Fitting a nanobody to a DUF2187 protein

The surface this binder covers is a set of strands rich in threonine, bordered by loops and the target's C-terminal tail. The target is a DUF2187 domain-containing protein from Lactobacillaceae, possibly one domain of the full protein, and the binder is a nanobody of 118 residues.

Target sequence: MDKENLNIGDIVTGKVNEDLESAFTGTVEKVYENSALVTITDFDAVDKANVSELNNKIVVNLKQLKAAKTK

Starting binder sequence: EVQLQASGGGLVQPGGSLRLSCAASGITVSTYTMSWYRQAPGKQREVVATIQRDGGTYYQDSVEGRFTISRDMAKNTVYLQMNSLKPEDTAVYFCNALLTSDDFENYWGQGTQVTVSS

A model of the two together, with the target as the first chain:
Amino acid sequence: MDKENLNIGDIVTGKVNEDLESAFTGTVEKVYENSALVTITDFDAVDKANVSELNNKIVVNLKQLKAAKTK
Amino acid sequence: EVQLQASGGGLVQPGGSLRLSCAASGITVSTYTMSWYRQAPGKQREVVATIQRDGGTYYQDSVEGRFTISRDMAKNTVYLQMNSLKPEDTAVYFCNALLTSDDFENYWGQGTQVTVSS
Repeated sequence: MDKENLNIGDIVTGKVNEDLESAFTGTVEKVYENSALVTITDFDAVDKANVSELNNKIVVNLKQLKAAKTK
Repeated sequence: EVQLQASGGGLVQPGGSLRLSCAASGITVSTYTMSWYRQAPGKQREVVATIQRDGGTYYQDSVEGRFTISRDMAKNTVYLQMNSLKPEDTAVYFCNALLTSDDFENYWGQGTQVTVSS
């Protein structure tokens, strides 16, 4: 995603190479130059222990984030 | 059609309590991650509490110990019990349903106003 299209409070989906096995969804808490701090809300059960160790927060490169569509 | 009907807001004094309800139709609350968000005037939206499909919960630091998210499967309803309310809890509260999948689903309810004031 582009930094200009990402706002605090947005719902985003992410997939990372480490830390978590599956795609997750969360809410943007802070936006940095090339990444964002995301509060994780929806995640696969396989990642529950890792999400707990992260205190439900993860810094993700903007290239690994997608904006969530609202229905 | 999916609908999330939020209710239970109101005016309350500091230290008081409110219970918000989010009645869902068109989805089953146990198969979605259900969250309460809030937004105060001039501020950005923030997640307050989440209950995952397996029943696990997450709370924002500022509300932990004071707020409790729960759900009633028979009524297909999610609750936010808000105790020890503070003026900084004043906001419009929104119910949200999420499912992370290839056909990503993200549903919002209408907001309910919570005002904590002397």

All structures here are computer models, and every effect on binding is predicted from them rather than measured. Residues are numbered sequentially along each chain, not by an antibody scheme. Each mutant is made from the best design so far and compared with it.

Problem. Good or bad for binding: L98I in the binder's CDR3?

Solution. Good, by prediction. Isoleucine packs against the same target residues as leucine, I11, T25 and D42, while the binder's F104 gains contact with the target's T13. Branching closer to the backbone may steady the start of the loop, though the contacts alone do not establish this. L98I is carried forward.

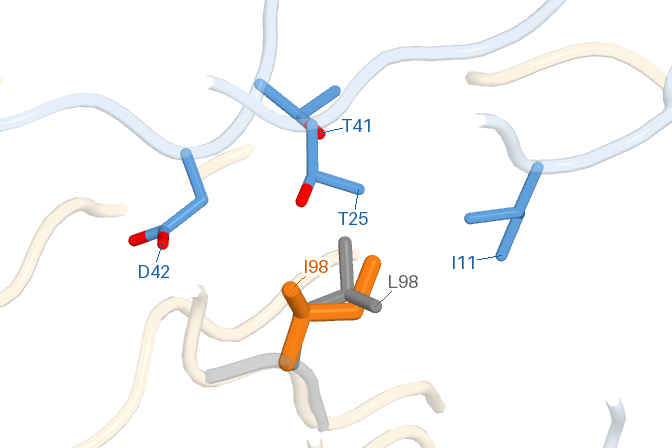
L98I beside target I11, T25, T41 and D42, with the old side chain gray, the new one orange and target residues blue. In every panel, a dashed line is a polar contact in that particular model; only those that persist from model to model count as bonds in the text.

Problem. What happens to binding of the target when the binder carries Y58L in CDR2?

Solution. Binding is predicted to deteriorate. Tyrosine lies against the target's T39 and N56, whereas leucine reaches only N56. The binder's W108 also loses contact with the target's T70. A branched aliphatic side chain seems a poorer cover for this polar patch than a flat ring. Y58 stays.

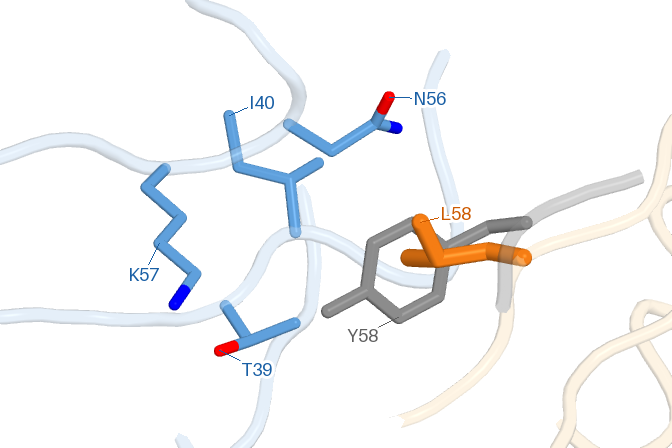
Y58L with target T39, I40, N56 and K57.

Problem. If you tried I98Y in the binder's CDR3, what outcome would you anticipate?

Solution. A large decline in predicted binding. Tyrosine keeps the contacts with target I11, T25 and D42 and adds a hydrogen bond to T41, but CDR2 is disturbed. Binder R53 and D54 lose their salt bridges to target D42 and K48, and binder Q52 trades its hydrogen bond to the T41 backbone for one to D42. The ring is probably too bulky here, and new packing by binder V47 and F104 does not compensate. I98 stays.

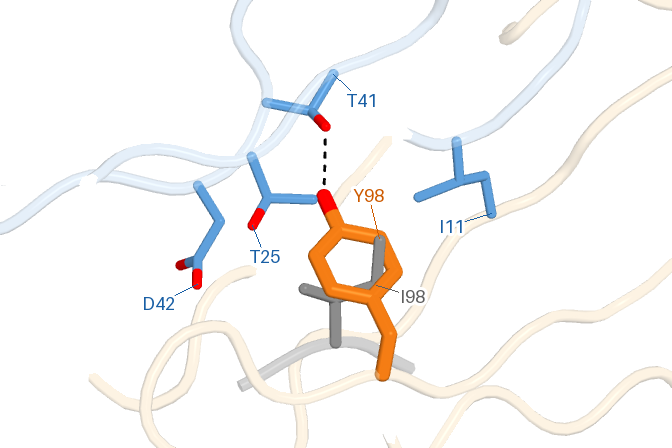
I98Y with target I11, T25, T41 and D42.

Problem. Is T100Y in CDR3 a good idea or a bad idea for binding?

Solution. A bad idea; predicted binding drops sharply, and the mutant cannot be placed reliably on the target. Threonine nestles against target A23 and F24, hydrogen-bonds to T25 and D42, and bonds to D42 again through its own backbone. Tyrosine also has a hydroxyl, but holds it at the far end of a ring, presumably out of position for this close network. T100 stays.

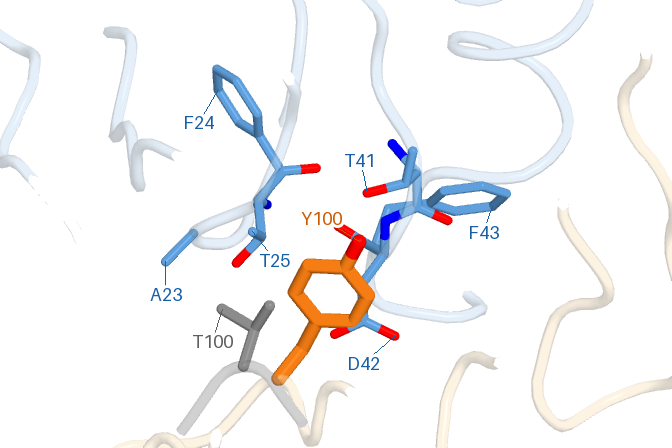
T100Y superimposed on the earlier design's pose, with target A23, F24, T25 and D42.

Problem. Hypothetically, would T33N in CDR1 make this binder worse or better?

Solution. Much worse, according to the model, which finds no dependable binding arrangement. Threonine touches target T41 and D42 and hydrogen-bonds to D42. Asparagine can form hydrogen bonds too, but its amide reaches farther and has a different geometry, which may not fit so near the target. The replacement is dropped.

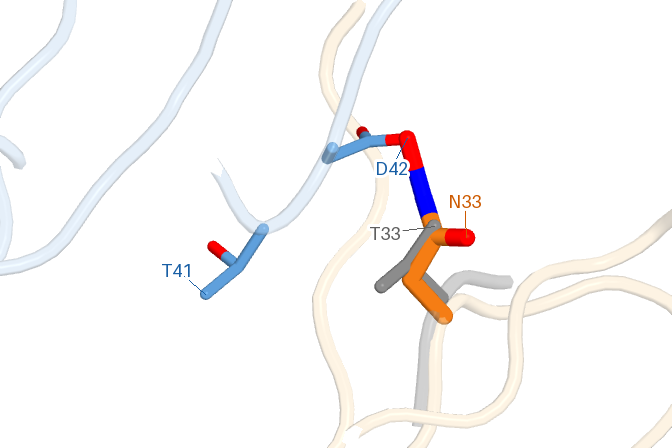
T33N with target T41 and D42.

Problem. Good or bad for binding: Y107W in CDR3?

Solution. Neither, as far as the prediction can tell. Tyrosine rests against the target's terminal K71, while tryptophan makes no lasting target contact. Elsewhere, binder D103 gains a salt bridge to K71 and binder W108 loses contact with target T70. Either these shifts cancel or the packing on K71 is worth little. Y107 stays.

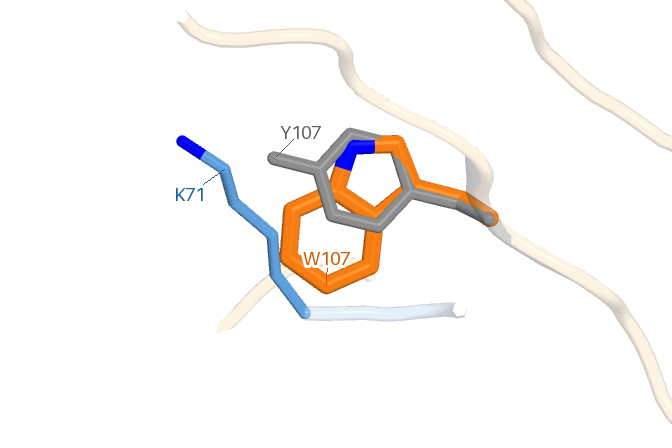
Y107W with target K71.

Problem. What happens to binding when the binder carries Y58S in CDR2?

Solution. Predicted binding deteriorates severely, with no convincing model of the complex. Serine keeps a hydroxyl but gives up the ring that lies on target T39 and N56. Since leucine costs less, the amount of surface this side chain supplies appears to matter. Y58 stays.

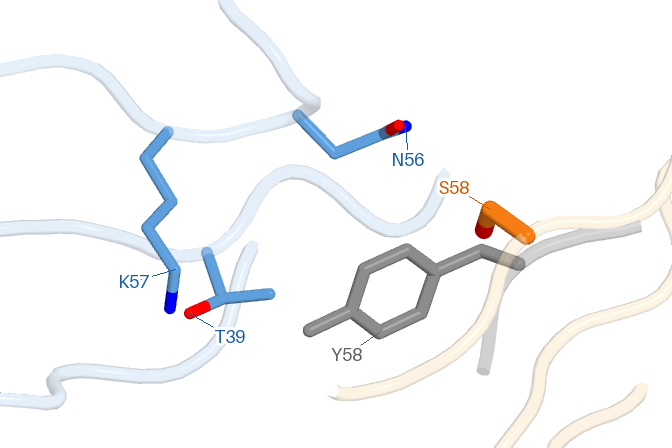
Y58S with target T39, N56 and K57.

Problem. If you tried T33S in CDR1, what would you anticipate for binding?

Solution. A predicted improvement. Serine keeps threonine's hydrogen bond and packing with target D42, and in place of packing on T41 it hydrogen-bonds to that residue's backbone. Binder Q52 gives up its own bond to the same backbone. Removing the methyl group probably lets the hydroxyl settle into a better position, which agrees with the poor showing of the larger asparagine. T33S is carried forward alongside L98I.

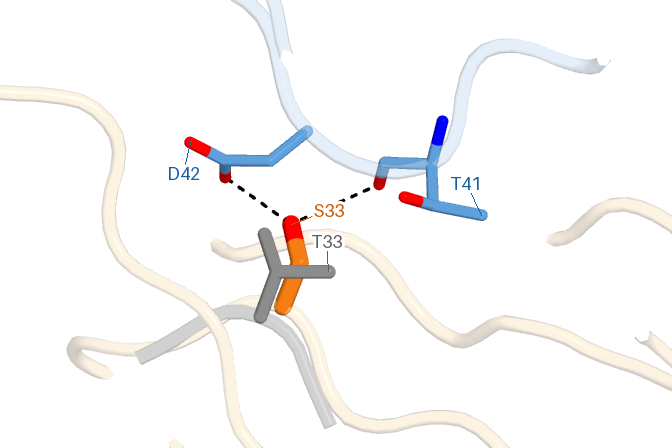
T33S with target T41 and D42.

Problem. Q52F in CDR2: good idea or bad idea?

Solution. A bad idea, with a steep fall in predicted affinity. Glutamine lies against target F43, so an aromatic partner might seem attractive. Instead the binder docks differently, and phenylalanine lands on target S35, V59, V60 and N61. The original site may have no room for a rigid ring, or the ring may favor the other patch. Q52 stays.

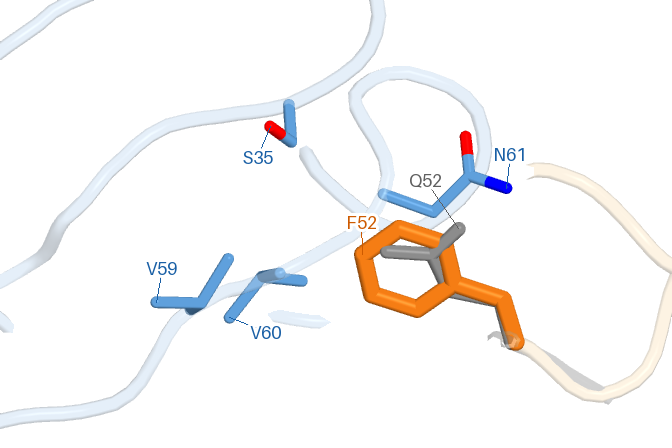
Q52F with target S35, V59, V60 and N61, the old binder superimposed on the mutant's pose.

Problem. Would Y107D in CDR3 make the binder worse or better at binding?

Solution. Far worse, by prediction. Aspartate might in principle pair with target K71, which tyrosine touches, but no trustworthy complex emerges. Lost contact with K71 is an unlikely explanation, because tryptophan loses it harmlessly. An aromatic ring here may support the binder's own loop, or the added charge may be unwelcome near the loop's other acids. Y107 stays.

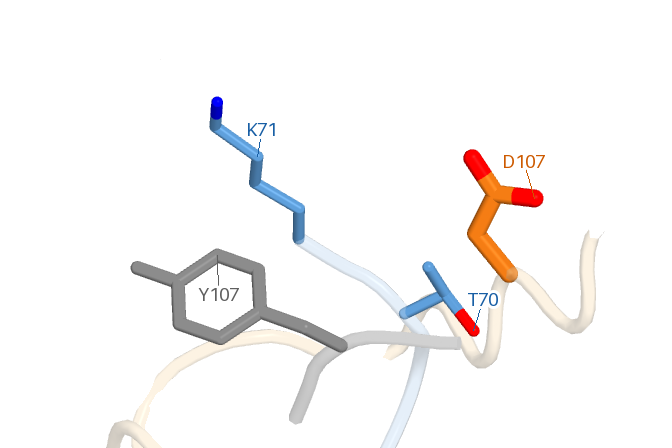
Y107D superimposed on the earlier design's pose, with target T70 and K71.

Problem. Good or bad for binding: Y58H in CDR2?

Solution. Neither good nor bad in the prediction. Histidine keeps tyrosine's contact with target N56, loses T39 and adds a hydrogen bond to the backbone of N55. Leucine also loses T39 but makes no such bond, and it fares worse. A flat ring with a polar group thus seems to suit this patch. With nothing gained, Y58 stays.

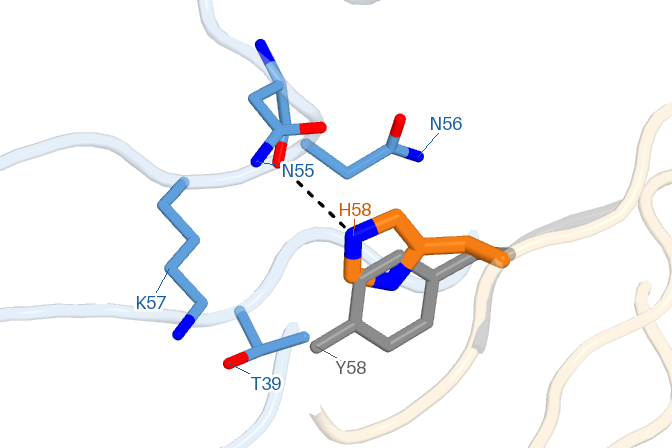
Y58H with target T39, N55, N56 and K57.

Problem. What happens to binding when I98Y is made in CDR3 now that the binder carries S33?

Solution. Predicted binding again deteriorates greatly. Of isoleucine's target partners, I11, T25 and D42, tyrosine keeps only T25, and binder F104 loses its own contact with T25. Binder Q52 regains its bond to the target's T41 backbone and binder E105 forms a salt bridge to K71, without rescuing the mutant. The disruption differs from before, but both cases suggest that the ring is too large. I98 stays.

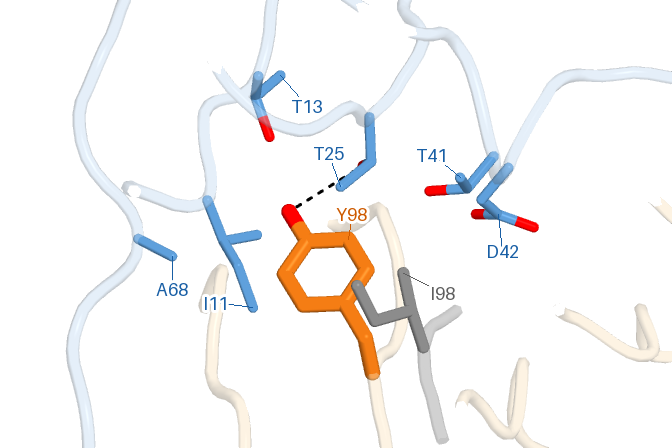
I98Y with target I11, T13, T25, T41, D42 and A68.

Problem. If you tried F104V in CDR3, what outcome would you anticipate?

Solution. A large improvement in predicted binding. Phenylalanine touches target T13, T25 and A68, while valine touches only A68, and binder I98 also loses contact with target I11. The gains lie along the target's tail: binder D103 forms a salt bridge to K71, and binder N106 hydrogen-bonds to the A68 backbone and packs against T70. The smaller side chain probably lets the loop and tail draw together. F104V is carried forward with L98I and T33S.

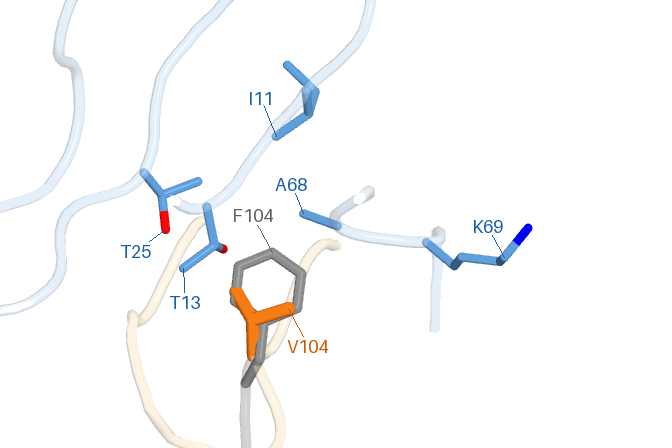
F104V with target I11, T13, T25, A68 and K69.

Problem. Is E105D in CDR3 a good idea or a bad idea?

Solution. Neither, really; predicted binding holds steady. Glutamate only grazes target K71, whereas the shorter aspartate forms a salt bridge with it, and binder D103 adds a backbone hydrogen bond to K71. That lysine already pairs with D103 and, at the chain's end, is probably exposed, so another acid may add little. E105 stays.

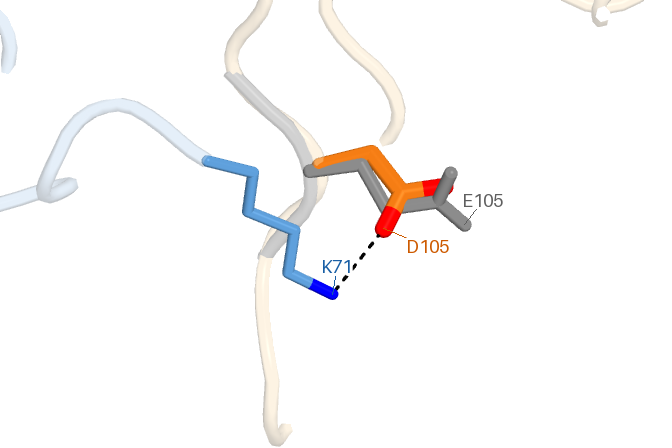
E105D with target K71.

Problem. Hypothetically, would N106Q in CDR3 make binding worse or better?

Solution. Worse, the model predicts. Glutamine keeps the hydrogen bond to the target's A68 backbone and the packing on T70, and it reaches I11, while binder V104 picks up target T13. However, the backbone-to-backbone bond between position 106 and target K71 disappears, as do the binder's D103 salt bridge to K71 and its W108 contact with T70. The extra methylene seems to push the tail out of alignment. N106 stays.

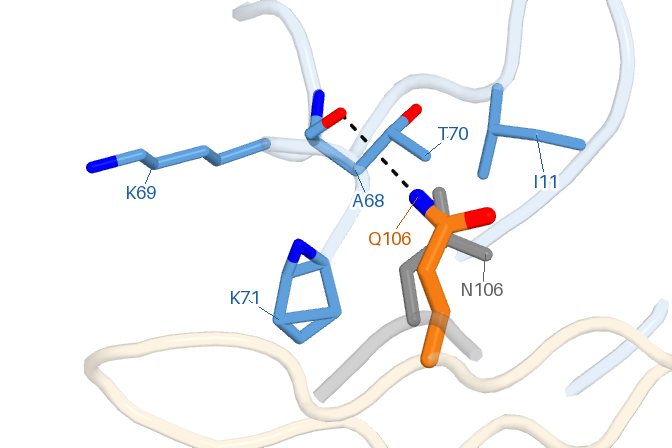
N106Q with target I11, A68, T70 and K71.

Problem. Good or bad for binding: T50D in CDR2?

Solution. Very bad by prediction, and the model settles on no reliable complex. Threonine packs against target T41. Aspartate would probably place a partly buried negative charge there, close to the target's acidic D42, an arrangement that is usually costly. T50 stays.

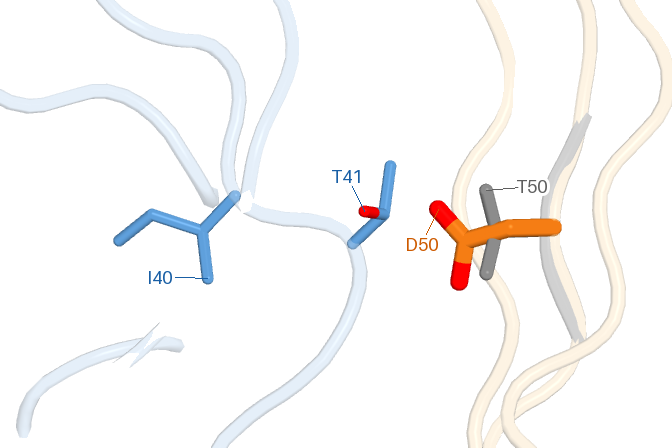
T50D superimposed on the earlier design's pose, with target I40 and T41.

The best design overall is T33S+L98I+F104V. Its modelled interface is confident, and it is predicted to bind far better than the starting nanobody.

Final binder sequence: EVQLQASGGGLVQPGGSLRLSCAASGITVSTYSMSWYRQAPGKQREVVATIQRDGGTYYQDSVEGRFTISRDMAKNTVYLQMNSLKPEDTAVYFCNAILTSDDVENYWGQGTQVTVSS

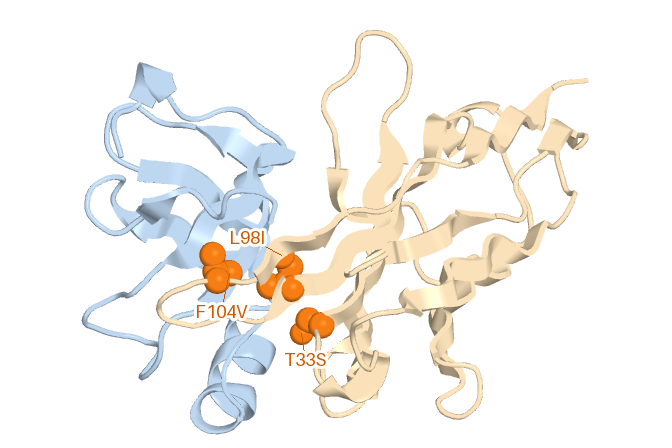
The whole final complex, with the target pale blue, the binder pale orange and the side chains that differ from the start as orange spheres.

The predictions favor compact side chains around the target's T25, T41 and D42: serine at binder position 33, isoleucine at 98, and threonine at 50 and 100. Hydroxyls at 33 and 100 hydrogen-bond to D42. Nearby, the models favor keeping binder Q52 against target F43 and a ring with a polar group, tyrosine or histidine, at binder position 58 against target N56.

Along the target's tail, they favor a small valine at binder position 104, asparagine at 106 and an aromatic residue at 107. Binder D103, R53 and D54 form salt bridges to target K71, D42 and K48, respectively, and the framework's Y37, Q44, R45, V47 and W108 extend the interface, though none of these positions is tested by replacement.

The predictions argue against bulky rings at binder positions 52, 98, 100 and 104, asparagine at 33, glutamine at 106, leucine or serine at 58, and aspartate at 50 or 107. In these models, a side chain that leaves room for its neighbors' hydrogen bonds and salt bridges often does better than one that touches more of the target itself.